The binder covers a patch of helices, loops and a short stretch of strand on a putative phosphatase from a BD1-7 clade bacterium. This surface mixes nonpolar side chains with charged ones.

Target sequence: MDTLTQSLQEFVVFDFDNTIVAMDTATSFHEWLIRRSVWRSAAIVPAFPLMQMLRKFDTSRKWGLNIGCYLATVNQAGALADLMNEFIADVFVPKRPVFVEALAVIDQHRQAGRHVVVISGCPQWLLDPVVEALALPVDQVIGSTSAEQNDARLLDILCYGEAKLDLARDAGLNFAYCHSCYSDCLSDLPMLLQSRYPFLVNLAEEDRVALPDDIAARIECLAWQETIKAVPDALQ

The binder is a nanobody, starting from this sequence: QVQLVESGGGLVQPRGSLRLSCAASGFTISKANFSWYRQAPGKEREMVSTIHVVFDIVNYSDSVKGRFTISRDNAKNTVYLHMNSLKPEDTAVYYCNAYNYRLDPWGQGTQVTVSS

In silico complex, binder last:
Amino acid sequence: MDTLTQSLQEFVVFDFDNTIVAMDTATSFHEWLIRRSVWRSAAIVPAFPLMQMLRKFDTSRKWGLNIGCYLATVNQAGALADLMNEFIADVFVPKRPVFVEALAVIDQHRQAGRHVVVISGCPQWLLDPVVEALALPVDQVIGSTSAEQNDARLLDILCYGEAKLDLARDAGLNFAYCHSCYSDCLSDLPMLLQSRYPFLVNLAEEDRVALPDDIAARIECLAWQETIKAVPDALQ
Amino acid sequence: QVQLVESGGGLVQPRGSLRLSCAASGFTISKANFSWYRQAPGKEREMVSTIHVVFDIVNYSDSVKGRFTISRDNAKNTVYLHMNSLKPEDTAVYYCNAYNYRLDPWGQGTQVTVSS
């Protein structure tokens, strides 16, 4: 296959959590795993302050996340595929978490012939089947990498901040052809600013105030308000 | 093995009706999105209607809104396009496309001709 031909197609990038879906997917799954176990539930309580402190800094964020990953997955790494399928079918999809506006925008880019890419901090092994179960009309999905260590499944390369660009480039994406990029948070500014048309979706007020004026002039802010609702009997 | 087969096209008079069928094999329609496209001679292919089957969200192009209805029958593994109030400008080859993550098959198309 001619690599130059592939790199000429325009693409668009979406963050996943709090951009396409109105929740944090990996956090929800790990919490669900922890709450199913009395000992995991007890163990997370003293660990929580350390986890939150470590997650605030770039150099320690992965370690903070991996405390949660360890407590959620230790001694059950071999069962994670079945547990994940249960969570997706019984908890995640029934919440109908997708923003209506996200589906419309994705469809518009597909109809314009653009390659649609999801780039997310969510672990790849969880992100792939979630995207598949929601039947999202996307072409490529890039998440954090993981490794099995001490009978737990832990993050290896965290797809966050600058690392999102590195992982996307390793997957064959040339950001000279990035038409639009959508995200909910300022940690994604390195990736957002590589696109022709950057968008911040549902940006929190404290982050709006923190956004430098010169950067704010380059970014369009969007408000995506409604997730997909269950259809009432009378309106079907 | 994954295949879409359109049927139900034909010649119809203005203001007439047709139902197009898109029968899927090799996968379950409940796990994919579907679009109908059409292409008139000398024109670019255009979207007519879409359905996101997981959440039952449907969309129509402005040119067909109110006249066409997309629907599905999971038991028959088939998606339909109900076309009413047909106009000569609806004359085209109609294509069915199924898509989700890692799936993008197309049918061969079915001709719809609305006489003038």

Numbering runs sequentially along each chain, without an antibody scheme. All structures and outcomes here are computed predictions, plausible but untested by experiment. Each variant is built on and compared with the current lead, the best design so far.

## R102Y

In CDR3, binder Arg102 forms a salt bridge with target Asp128. True or false: R102Y strengthens binding?

True, predicted binding improves, and the change is kept. Tyr102 lies against target Glu132 and hydrogen-bonds to it, while binder His52 gains a hydrogen bond to target Asp107. A ring offering both packing and a hydroxyl may suit this acidic spot better than a flexible charge.

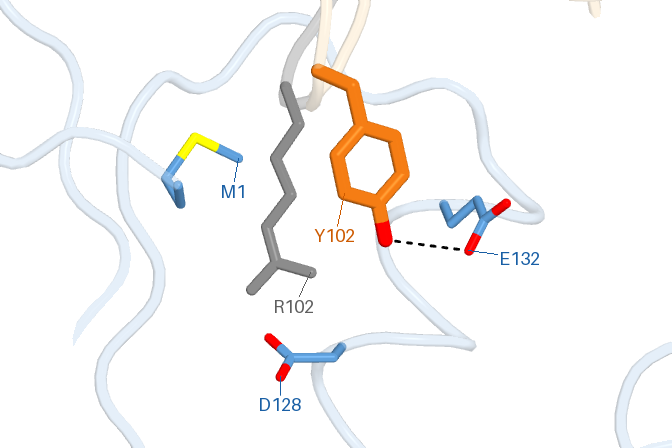
R102Y near target Asp128 and Glu132, with the old side chain gray, the new one orange and target residues blue. Each close-up shows one of several predicted models, with close polar atoms joined by dashes; some don't hold up in repeat predictions, and the text doesn't count them.

## F55L+V58P+Y99D

Binder Phe55 touches target Arg96, Val98, Leu134 and Ile228, binder Tyr99 meets target Arg110 and Pro137, and binder Val58 has no steady partner. Should you expect F55L+V58P+Y99D to boost binding?

No, expect a steep decline. No reliable pose emerges. Proline may distort the backbone, or aspartate may sacrifice the tyrosine's packing, but the effects cannot be separated.

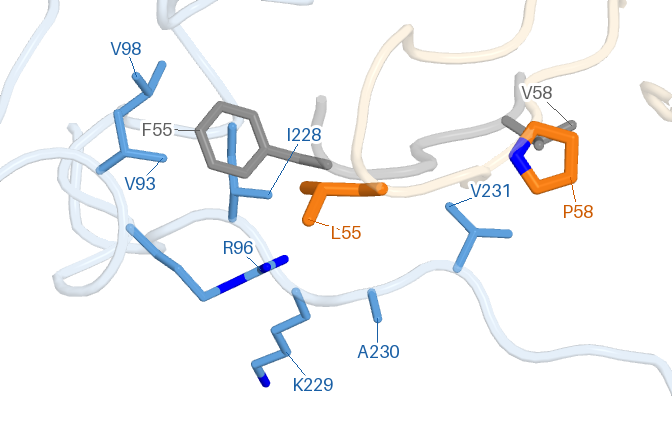
F55L and V58P, overlaid on the earlier pose near target Arg96, Val98 and Ile228.

## S30N+V54L+Y99H

Binder Val54 rests on target Leu134 and Ala135, and binder Tyr99 on target Arg110 and Pro137. Binder Ser30 makes no lasting contact. Could S30N+V54L+Y99H cost the binder some grip?

Yes, the predicted grip loosens. Leu54 reaches target Val98 and Ile228, and His99 hydrogen-bonds to Arg110. The pose shifts, and binder Phe55 and Tyr101 lose some packing, which may outweigh the gains.

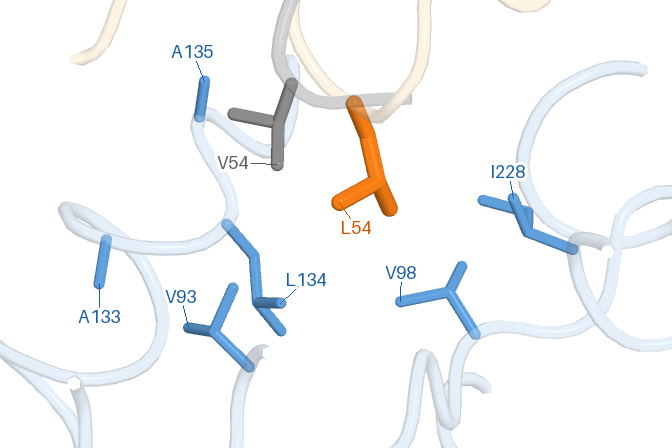
V54L beside target Val98, Leu134 and Ile228.

## V54I+Y101P+Y102L

Binder Tyr101 hydrogen-bonds to target Asp128 and covers the target's Gln140 and Val141. Binder Tyr102 holds target Glu132, and binder Val54 touches target Leu134 and Ala135. Would V54I+Y101P+Y102L outcompete the current lead?

No, it is predicted to lose badly, and its placement is uncertain. Removing two rings and their hydrogen bonds is a plausible cause.

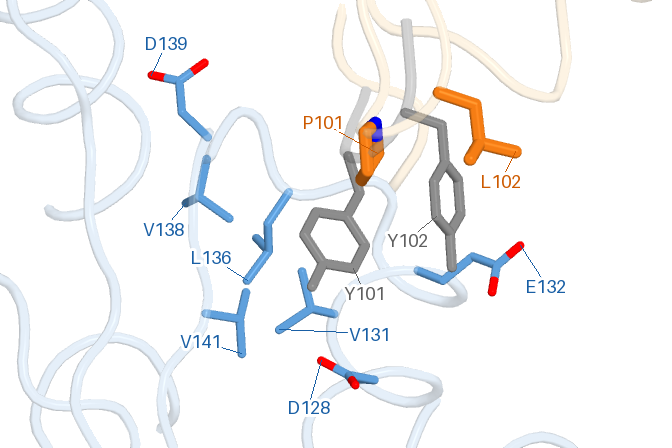
Y101P and Y102L with target Asp128, Glu132 and Val141.

## S30N+F55L+I57V

Binder Phe55 lies among target Arg96, Val98, Leu134 and Ile228, the last also touched by binder Ile57. Binder Ser30 has no steady partner. True or false: S30N+F55L+I57V strengthens binding?

True, modelled binding improves, and this becomes the current lead. Leu55 and Val57 both reach target Leu103 while keeping Ile228, and binder Asp56 gains a salt bridge to Arg96. Asn30 stays free. Smaller nonpolar side chains may fit this patch better, though no change is tested alone.

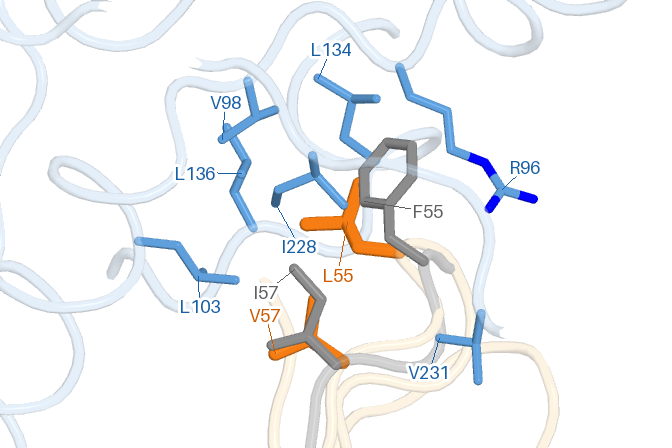
F55L and I57V near target Arg96, Leu103 and Ile228.

## V54L

Binder Val54 still sits against target Leu134 and Ala135. Should you expect V54L alone to boost binding?

No, expect a decline. Leu54 keeps only Leu134, binder Asp56 loses its salt bridge, and binder Val57 leaves target Leu103. The longer side chain may unsettle its CDR2 neighbours.

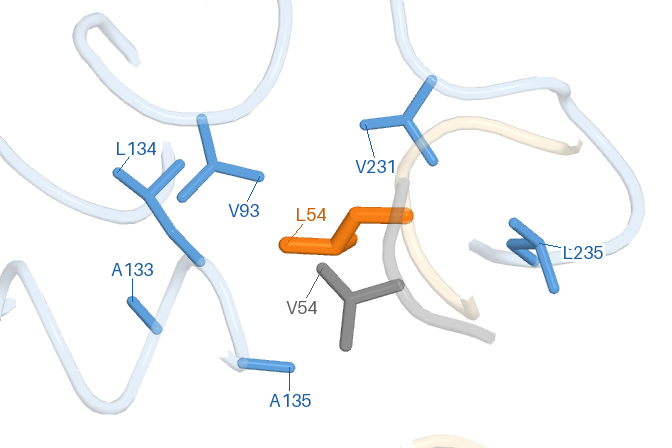
V54L beside target Leu134 and Ala135.

## N33A+V54L+V58A

Binder Asn33 hydrogen-bonds to the backbone of target Ala135. Binder Val54 touches that residue and target Leu134, while binder Val58 lacks a stable contact. Could N33A+V54L+V58A cost some grip?

No, the predicted grip tightens, and all three changes carry forward. Ala33 meets target Pro137, Leu54's backbone hydrogen-bonds to target Arg96, and binder Thr50 and His52 settle against target Asp107. Since V54L alone hurts, one or both alanines probably let the loops seat differently, although Ala58 makes no steady contact.

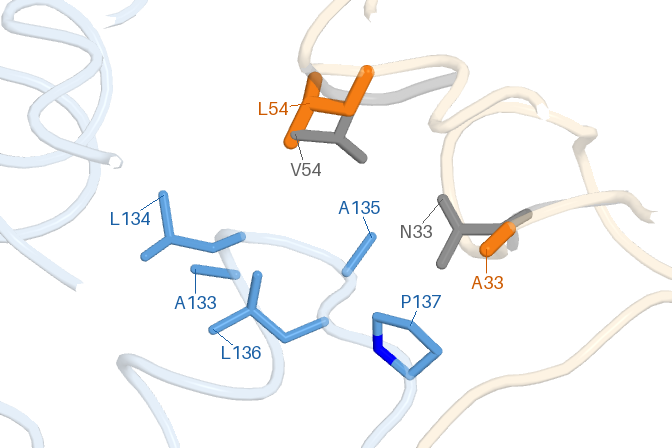
V54L and N33A with target Leu134, Ala135 and Pro137.

## S35D+L55D+D104Y

Binder Leu55 nestles against target Val98, Leu103 and Ile228. Binder Ser35 grazes target Arg110, and binder Asp104 has no regular partner. Would S35D+L55D+D104Y outcompete the current lead?

No, it is expected to fall far behind, with no dependable pose. Burying Asp55's charge in a nonpolar patch is a likely cost, though the other changes may contribute.

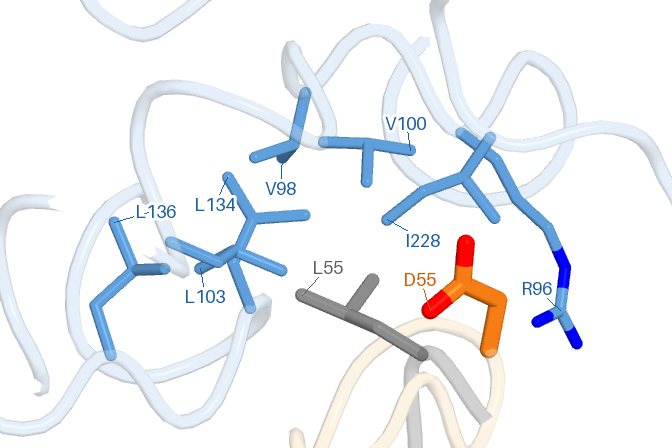
L55D, overlaid on the earlier pose near target Val98, Leu103 and Ile228.

## H52Y+Y99L+Y101M

Binder His52, Tyr99 and Tyr101 hydrogen-bond to target Asp107, Asp139 and Asp128, respectively. True or false: H52Y+Y99L+Y101M strengthens binding?

False; computed binding gets much weaker. Tyr52 preserves the histidine's contacts, but Leu99 loses Asp139, Met101 holds nothing steadily, and the pose moves. Losing two hydrogen-bonding rings from CDR3 may be responsible.

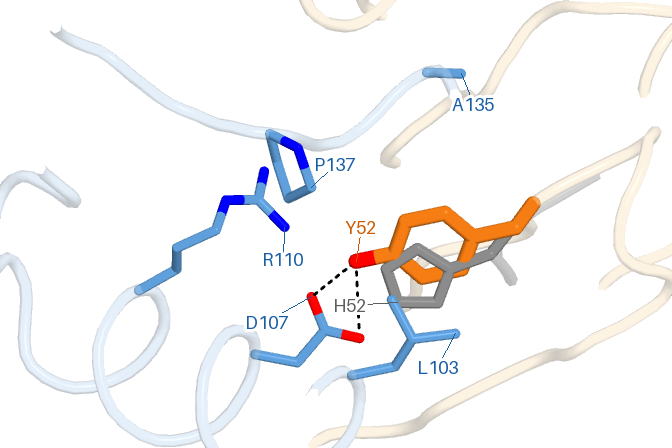
H52Y among target Leu103, Asp107 and Pro137.

## Y99L

Besides bonding to target Asp139, binder Tyr99 leans on target Arg110 and Pro137. Should you expect Y99L alone to boost binding?

No, expect a large drop. Leu99 retains Arg110 and Pro137 but loses all contact with Asp139. This suggests that nonpolar packing is not enough here.

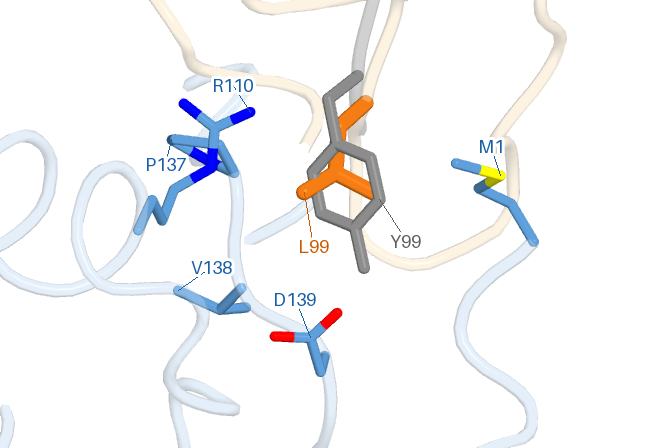
Y99L with target Arg110, Pro137 and Asp139.

## N100Y

Binder Asn100 only brushes target Leu136, Pro137 and Val138. Could N100Y cost some grip?

Yes, the modelled grip loosens sharply, and no convincing pose remains. Such light contacts do not explain the loss; perhaps the ring lacks room or reshapes CDR3.

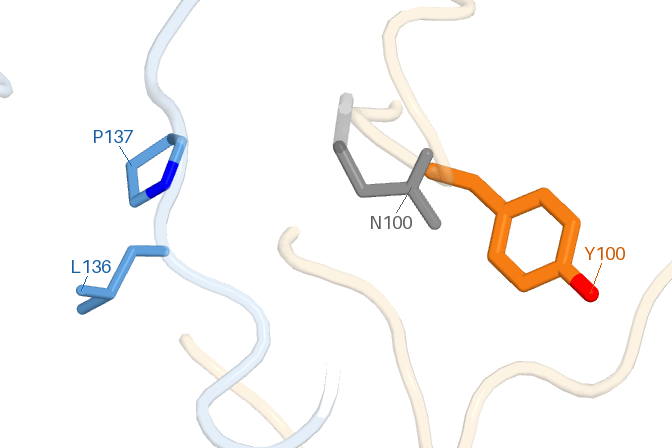
N100Y beside target Leu136 and Pro137.

## H52L

Binder His52 sits against target Leu103 and Pro137 and hydrogen-bonds to target Asp107. Would the H52L variant outcompete the current lead?

No, it is predicted to lose by a wide margin, and it cannot be placed reliably. Leucine probably leaves Asp107 covered but short of a polar partner.

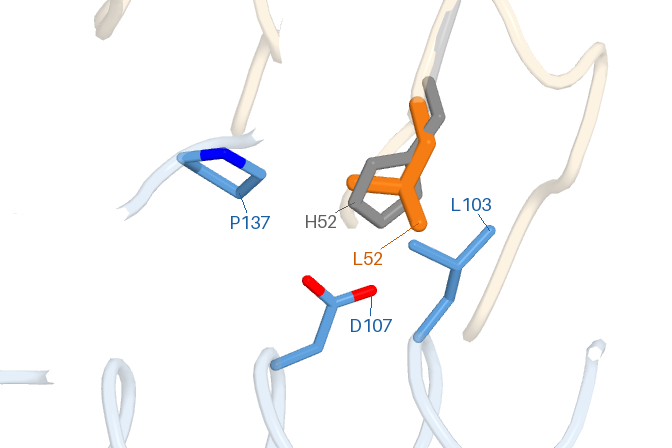
H52L, overlaid on the earlier pose near target Leu103, Asp107 and Pro137.

## K31I

In CDR1, binder Lys31 makes only glancing contact with target Ala135. True or false: K31I strengthens binding?

False; predicted binding weakens greatly. Ile31 finds no steady partner, binder Leu54 loses its backbone bond to target Arg96, and binder Tyr101 leaves target Asp139. The effect seems indirect, as contacts at position 31 cannot account for it.

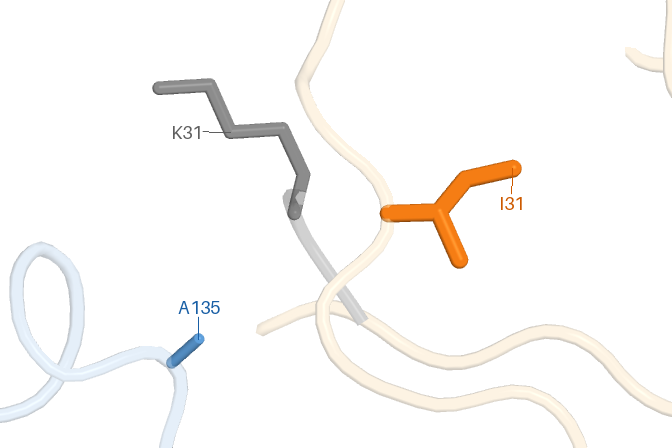
K31I near target Ala135.

## L54R+Y101F+Y102W

Binder Leu54 contacts target Arg96 and Leu134, binder Tyr101 bonds to target Asp128, and binder Tyr102 rests on target Glu132. Should you expect L54R+Y101F+Y102W to boost binding?

No, expect a severe decline. With no trustworthy pose, the cause stays open: arginine brings charge to a nonpolar contact, phenylalanine lacks the hydroxyl for Asp128, and tryptophan adds bulk.

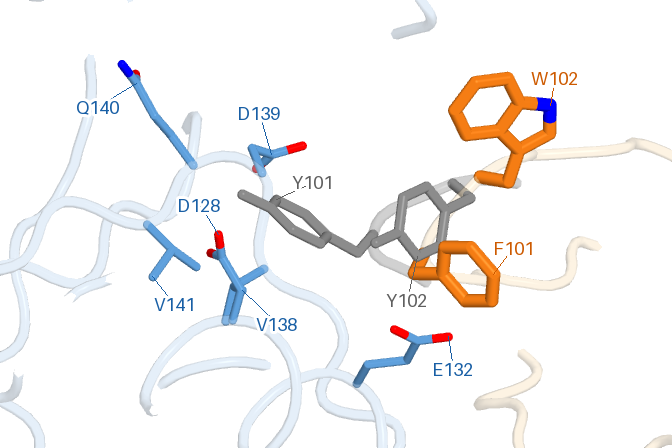
Y101F and Y102W, overlaid on the earlier pose near target Asp128, Glu132 and Val141.

## Y99H

Binder Tyr99 touches target Arg110 and Pro137 and hydrogen-bonds to target Asp139. Could Y99H alone cost some grip?

No, the predicted grip tightens, and the change is kept. His99 preserves both the packing on Arg110 and Pro137 and the bond to Asp139, while binder Tyr101 trades Asp139 for target Val138. A compact polar ring may fit better while supplying the bond leucine cannot. The earlier variant containing His99 has different surrounding residues and lacks this bond.

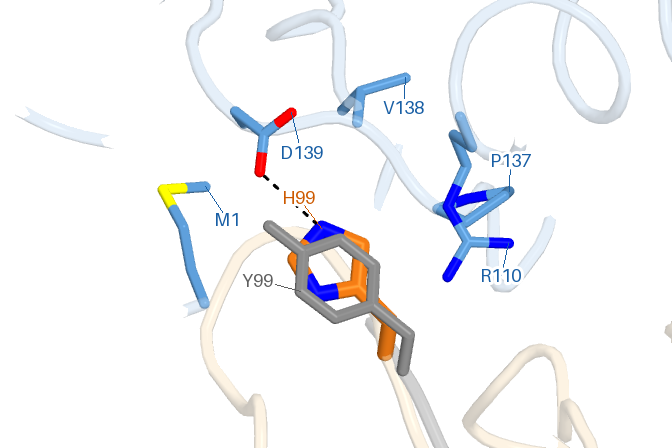
Y99H with target Arg110, Pro137 and Asp139.

## The resulting design

The best design carries S30N+N33A+V54L+F55L+I57V+V58A+Y99H+R102Y. It is predicted to bind far better than the starting nanobody, with a confidently modelled interface.

Final sequence: QVQLVESGGGLVQPRGSLRLSCAASGFTINKAAFSWYRQAPGKEREMVSTIHVLLDVANYSDSVKGRFTISRDNAKNTVYLHMNSLKPEDTAVYYCNAHNYYLDPWGQGTQVTVSS

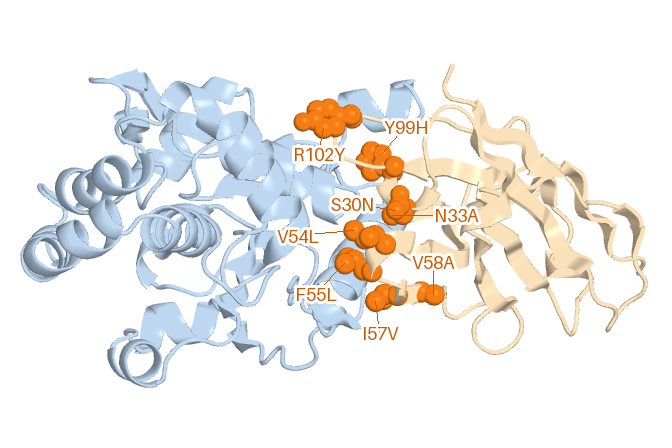
The final complex, with the target pale blue, the binder pale orange and side chains that differ from the start as orange spheres.

The predictions favor hydrogen-bonding rings facing the target's aspartates: binder His52 at target Asp107, binder His99 at target Asp139, and binder Tyr101 at target Asp128. They also prefer tyrosine to arginine at binder position 102, against target Glu132.

On the target's nonpolar patch of Val98, Leu103 and Ile228, they favor modest aliphatic side chains such as binder Leu55 and Val57. Binder Leu54, against target Leu134, appears in an improvement only alongside binder Ala33 and Ala58.

They disfavor leucine at binder positions 52 and 99 and, on evidence from combined changes only, charge at 54 or 55 and replacement of Tyr101. They also favor keeping binder Lys31 and Asn100, where isoleucine and tyrosine, respectively, are costly despite how little the original residues touch the target.